# Shaping a nanobody against a Bacillales CxxH/CxxC protein

A loop lysine flanked by two cysteines marks this site on the target, a CxxH/CxxC protein of the BA_5709 family from Bacillales. All structures and binding effects here are computed, with none measured in a laboratory.

Target sequence, possibly a single domain: MAWMLCKCGETLSTVQVPNEIELYVYTDFEMDEINAMEINDPLDIPDPERDVWRCPHCERIHVFDGDKVIKTYVLEEDEEEENGEK

Starting nanobody: QVQLVESGGGLVQAGGSLRLSCAASGSIDPNDVMGWYRQAPGKQRELVATIADDGQTNYADSVKGRFTISRDNAKNTVYLQMNSLKPEDTAVYYCRHVDLGKKDNEQYWGQGTQVTVSS

Numbering runs sequentially along each chain, without an antibody scheme, and residues belong to the nanobody unless marked as the target's. At the start, binding loops CDR1 and CDR2 gather around target Lys7, while CDR3 meets the target's Trp3 to Leu5 strand and the region around its Asp67.

## 1. Val98Ile + Asn105Ile

Is Val98Ile + Asn105Ile harmful or helpful? Harmful, by prediction. Val98 originally rests on target Leu5, whose backbone hydrogen-bonds with Asn105. An isoleucine side chain cannot make that bond, but the variant has no reliable pose to show which change matters.

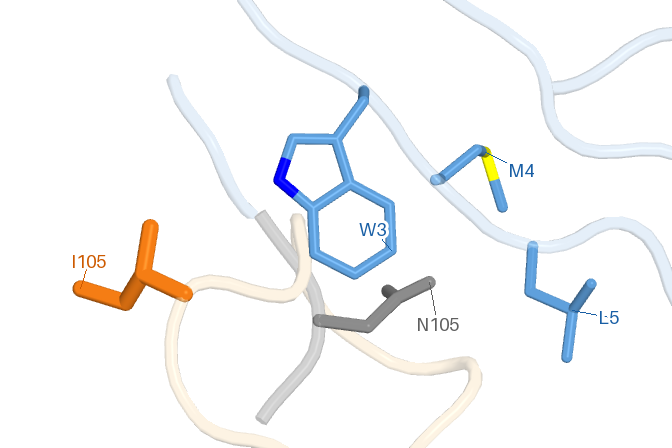
Asn105Ile laid onto the earlier pose, with the old side chain gray, the new one orange and target Trp3, Met4 and Leu5 blue. Only one of the repeated predictions is pictured each time, with dashes for its possible hydrogen bonds; the description keeps to bonds found in a majority of the models.

## 2. Asp54Trp + Asp104Gln

Does Asp54Trp + Asp104Gln raise, lower or preserve binding? It lowers predicted binding. Asp54 only grazes target Lys7 and Arg60, while Asp104 hydrogen-bonds with target Trp3. Both replacements add bulk and remove charge, and their placement is uncertain.

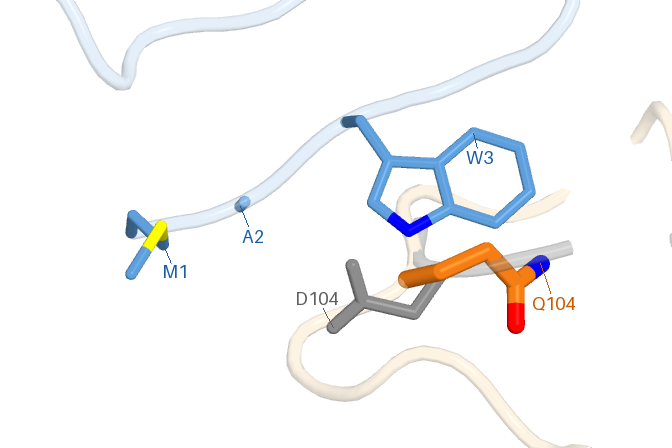
Asp104Gln beside target Met1, Ala2 and Trp3.

## 3. Arg96Phe + Asp104Asn

Where does Arg96Phe + Asp104Asn stand against the best design so far? Level with it, as modelled, so the starting design stays. Position 96 hardly reaches target Leu5 either way. Asn104, shaped like aspartate, keeps the bonds to the backbone of target Trp3 but drops the one to its side chain. Asn105 loses its contacts as Gln107 meets that tryptophan.

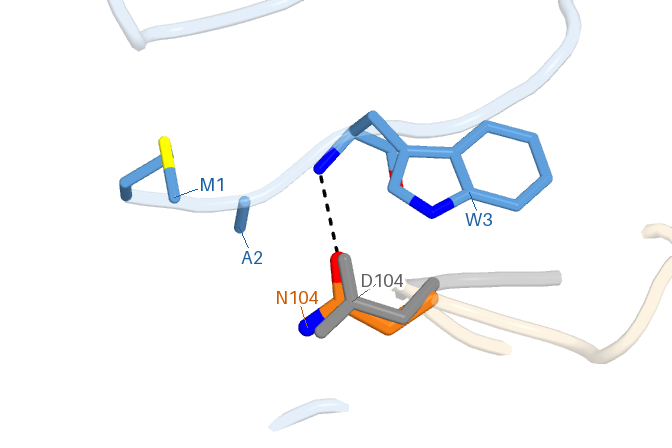
Asp104Asn beside target Met1, Ala2 and Trp3.

## 4. Gln56Ile

Does Gln56Ile hurt or help? It is predicted to help greatly and is carried forward. This CDR2 position trades a hydrogen bond with target Arg60 for packing against target Lys7, which also gains a salt bridge from Asp54. Isoleucine plausibly suits the lysine's hydrocarbon stem while aspartate pairs with its charged tip. That seems to outweigh contacts lost by Asn31, Val33 and Asn58.

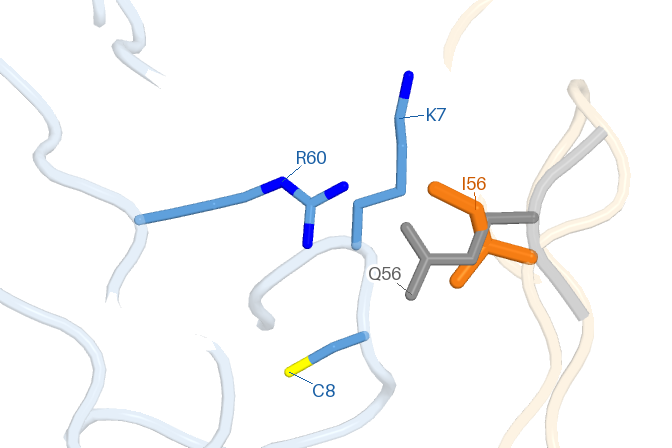
Gln56Ile with target Lys7, Cys8 and Arg60.

## 5. Lys103His

Does Lys103His raise, lower or preserve binding? It preserves computed binding and is not adopted. In CDR3, Lys103 lies against target Trp53 and Phe64 and forms a salt bridge with target Asp51. Histidine instead packs and hydrogen-bonds with target Trp3, which may compensate.

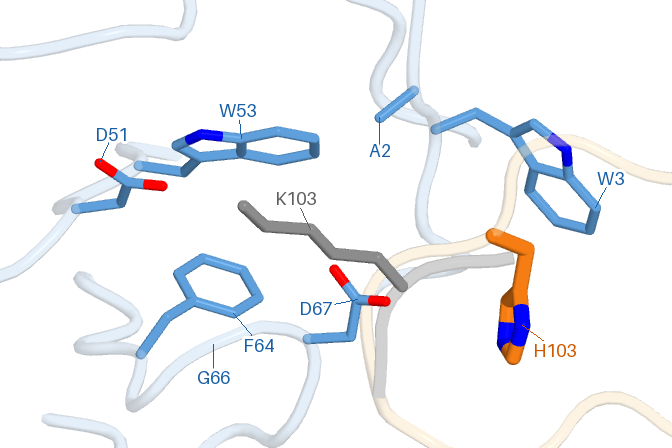
Lys103His among target Trp3, Asp51, Trp53, Phe64 and Asp67.

## 6. Leu100Tyr + Asp104Leu

Where does Leu100Tyr + Asp104Leu stand? Far behind the best design so far, by prediction, with no dependable pose. Tyrosine may crowd the space Leu100 fills against target Leu5 and Lys7, while leucine cannot reproduce the side-chain hydrogen bonding of Asp104. Either could be responsible.

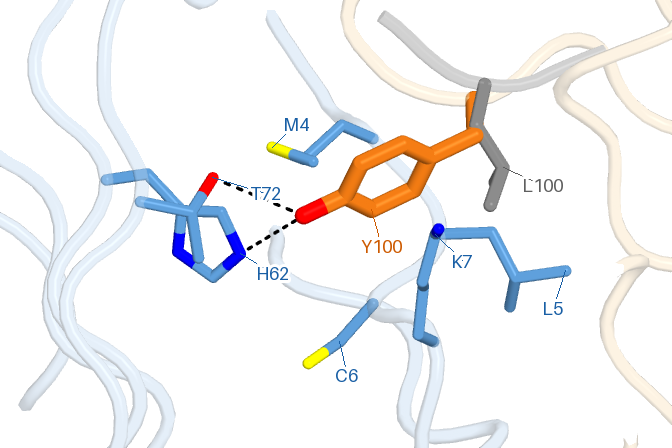
Leu100Tyr near target Met4, Leu5, Cys6 and Lys7.

## 7. Asp53Arg + Asn105Arg

Is Asp53Arg + Asn105Arg harmful or helpful? Very harmful, the prediction suggests. Asp53 forms a salt bridge with target Lys7, and Asn105 now only brushes target Trp3. Arg53 might repel the lysine, but the new pose is unresolved and Arg105 could contribute.

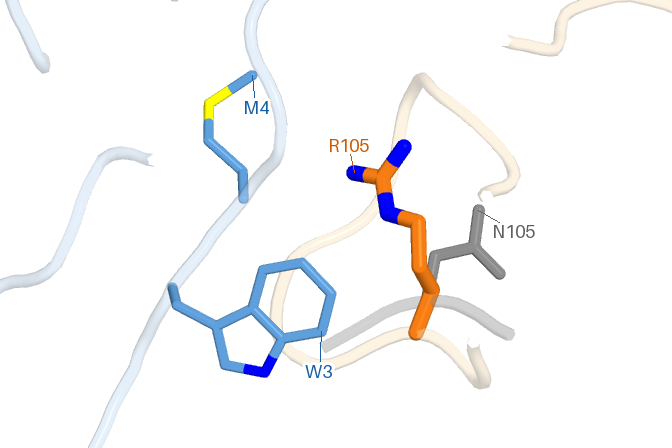
Asn105Arg beside target Trp3 and Met4.

## 8. Lys102Thr + Asp104Asn

Does Lys102Thr + Asp104Asn raise, lower or preserve binding? It sharply lowers expected binding. The local contacts do not explain this, since Thr102 gains contact with target Asp67 and Asn104 keeps the bonds to target Trp3. Farther off, Asp54 and Ile56 stop packing against target Lys7, a possible cost.

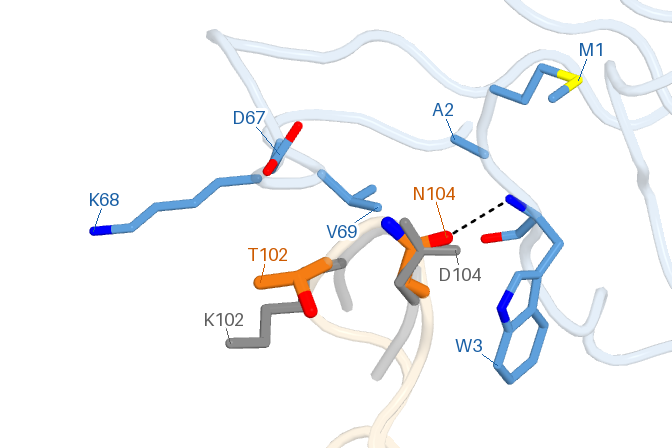
Lys102Thr + Asp104Asn with target Trp3, Asp67, Lys68 and Val69.

## 9. Lys103Asn

How does Lys103Asn compare with the best design so far? It is predicted to fall far behind, and cannot be placed confidently. Asparagine probably lacks lysine's reach toward target Asp51, Trp53 and Phe64, as well as the ring that may give histidine an alternative against target Trp3.

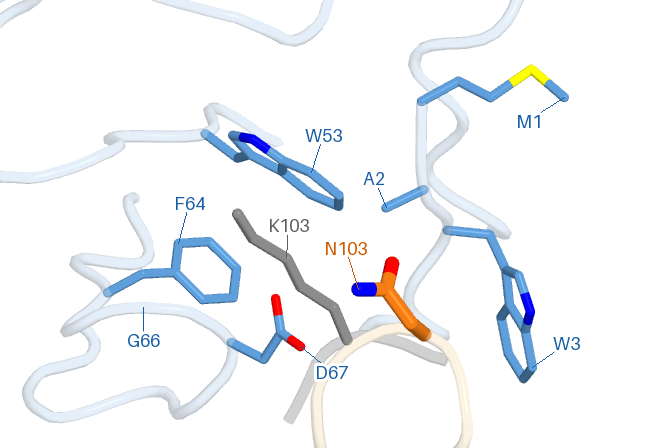
Lys103Asn laid onto the earlier pose, near target Trp3, Trp53, Phe64 and Asp67.

## 10. Val33Ala + Thr50Leu

Does Val33Ala + Thr50Leu hurt or help? It hurts, as modelled. Shortening Val33 in CDR1 nearly removes its contact with target Leu5, which Leu50 now meets. Meanwhile Asp53, Asp54 and Ile56 lose contacts with target Lys7, suggesting that CDR2 is disturbed.

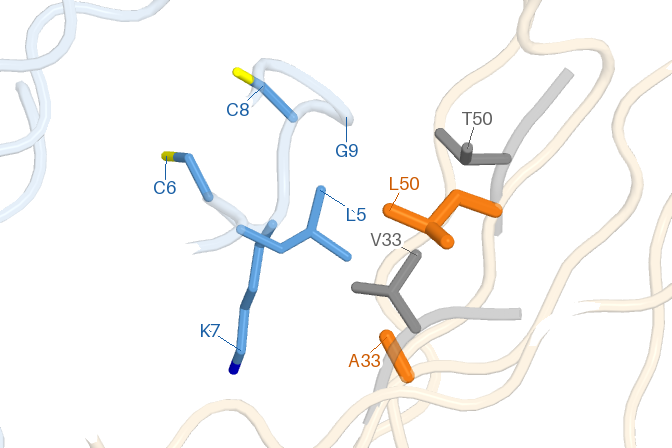
Val33Ala + Thr50Leu along target Leu5 to Gly9.

## 11. Thr50Ser

Does Thr50Ser raise, lower or preserve binding? It greatly lowers predicted binding and leaves no trustworthy pose. Thr50 scarcely meets target Cys8 and Gly9, so contacts offer no explanation. Its branched side chain may support CDR2 in a way neither serine nor leucine does.

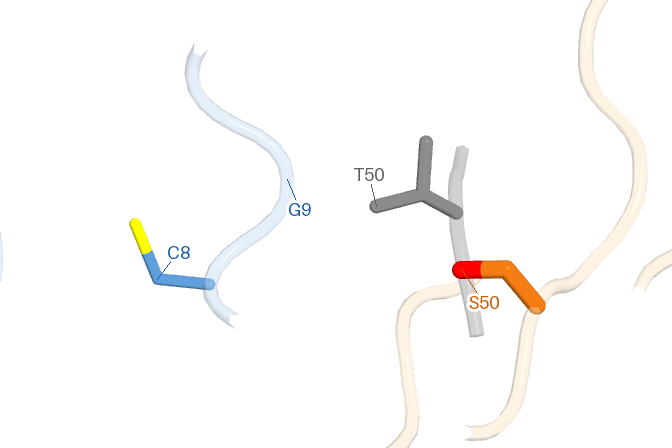
Thr50Ser beside target Cys8 and Gly9.

## 12. Val98Gly + Asn105Tyr

Where does Val98Gly + Asn105Tyr stand? Behind the best design so far, as computed. Tyr105 gains contact with target Met1 and Ala2 and a hydrogen bond to target Asp67. Glycine, however, gives up valine's packing against target Trp3 and Leu5, and Asp53 loses its salt bridge. The losses apparently dominate.

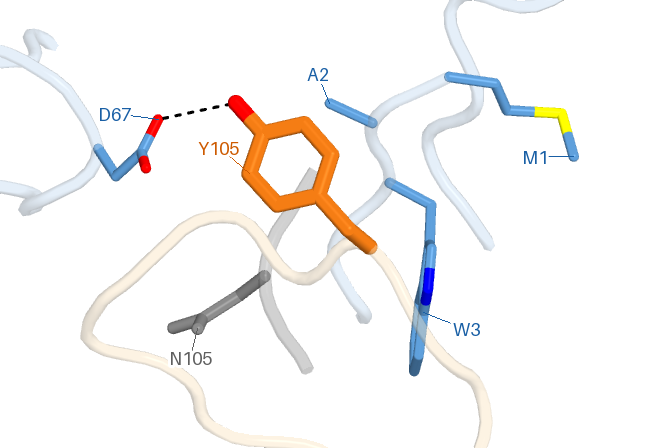
Asn105Tyr, with the old binder laid onto the new pose, near target Met1, Ala2, Trp3 and Asp67.

## 13. Arg96Phe

Is Arg96Phe alone harmful or helpful? Harmful, by prediction. Arginine skims target Trp3 and Leu5, and phenylalanine skims only the leucine. Such faint contacts explain neither this loss nor the level result of variant 3.

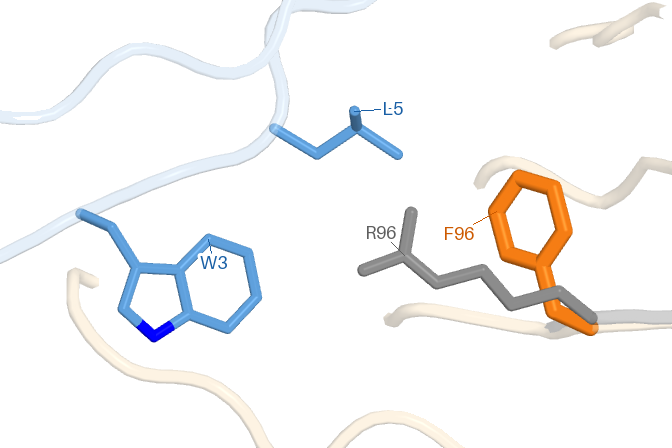
Arg96Phe near target Trp3 and Leu5.

## 14. Lys102Glu

Does Lys102Glu raise, lower or preserve binding? It raises predicted binding and is kept. Lysine makes only glancing contacts from CDR3, whereas glutamate settles against target Asp67 and Lys68. A negative charge may suit that target lysine, although no salt bridge appears and the aspartate's like charge is nearby.

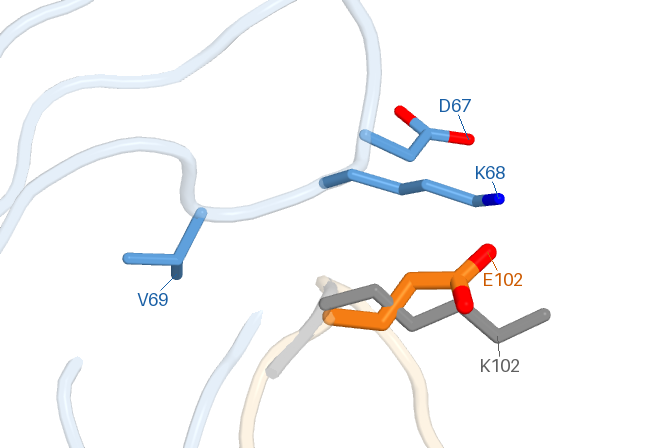
Lys102Glu with target Asp67, Lys68 and Val69.

## 15. Asp53Asn + Asn58Lys

Where does Asp53Asn + Asn58Lys stand against the best design so far? Ahead, as modelled, and both changes are carried forward. Asn53 gives up the salt bridge to target Lys7, though Asp54 retains its own. Position 58, previously almost out of contact, now lies against target Gly9 and forms a salt bridge with target Glu10. Neither change can be credited alone.

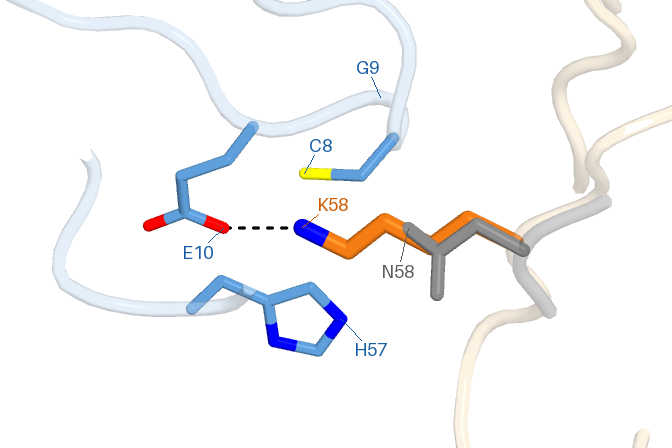
Asn58Lys with target Cys8, Gly9, Glu10 and His57.

## 16. Asp54Arg

Is Asp54Arg harmful or helpful? Severely harmful, the prediction indicates, with no convincing pose. Asp54 supplies the remaining salt bridge to target Lys7, so arginine probably turns attraction into repulsion.

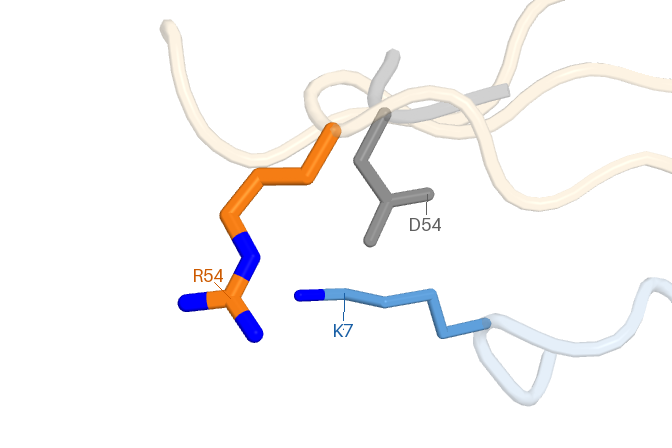
Asp54Arg beside target Lys7.

## 17. Lys58Leu

Does Lys58Leu raise, lower or preserve binding? It preserves expected binding, and Lys58 stays. Leucine loses the salt bridge to target Glu10 but keeps contact with target Gly9 and adds target His57. Packing may therefore serve as well as charge here.

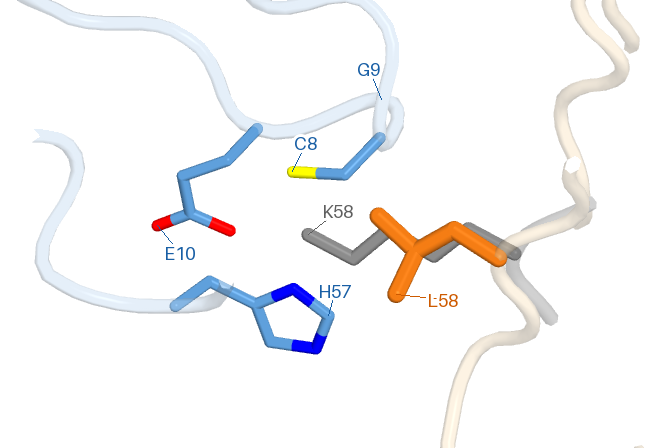
Lys58Leu with target Cys8, Gly9, Glu10 and His57.

## What does this target want from a binder?

The best design overall carries Asp53Asn + Gln56Ile + Asn58Lys + Lys102Glu. It is predicted to bind far better than the start, with a confidently modelled interface.

Final sequence: QVQLVESGGGLVQAGGSLRLSCAASGSIDPNDVMGWYRQAPGKQRELVATIANDGITKYADSVKGRFTISRDNAKNTVYLQMNSLKPEDTAVYYCRHVDLGEKDNEQYWGQGTQVTVSS

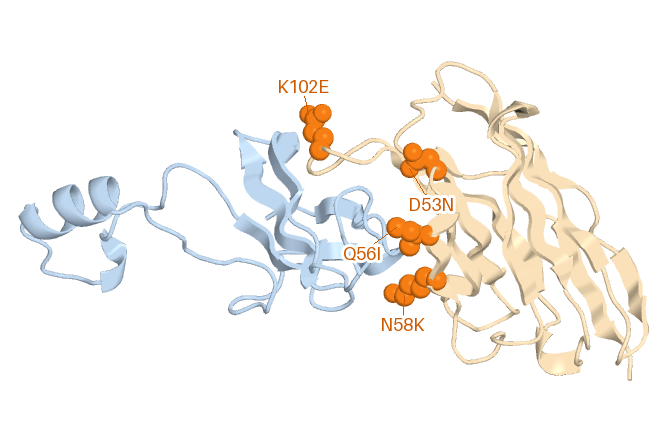
The whole final complex, with the target pale blue, the binder pale orange and the changed side chains as orange spheres.

The predictions favor surrounding target Lys7 with nonpolar packing and an acidic partner: Ala52, Ile56 and Leu100 alongside Asp54. Gln56Ile gives the largest predicted gain. Nearby, position 58 accepts lysine or leucine against target Gly9.

Along target Trp3 and Leu5, the favored design keeps compact hydrophobic side chains at 33, 98 and 100, with a short hydrogen-bonding one at 104, though the evidence comes from paired changes. Gly101 bonds backbone to backbone with target Val69, and glutamate is preferred to lysine at 102. Lys103 reaches target Asp51, Trp53 and Phe64, with histidine a tolerated alternative that sits differently.

The predictions argue against arginine at 54, asparagine at 103, phenylalanine alone at 96 and even the small step from threonine to serine at 50. They also caution against judging a change by its own new contacts, since several variants that gain locally loosen the hold on target Lys7 and fall behind.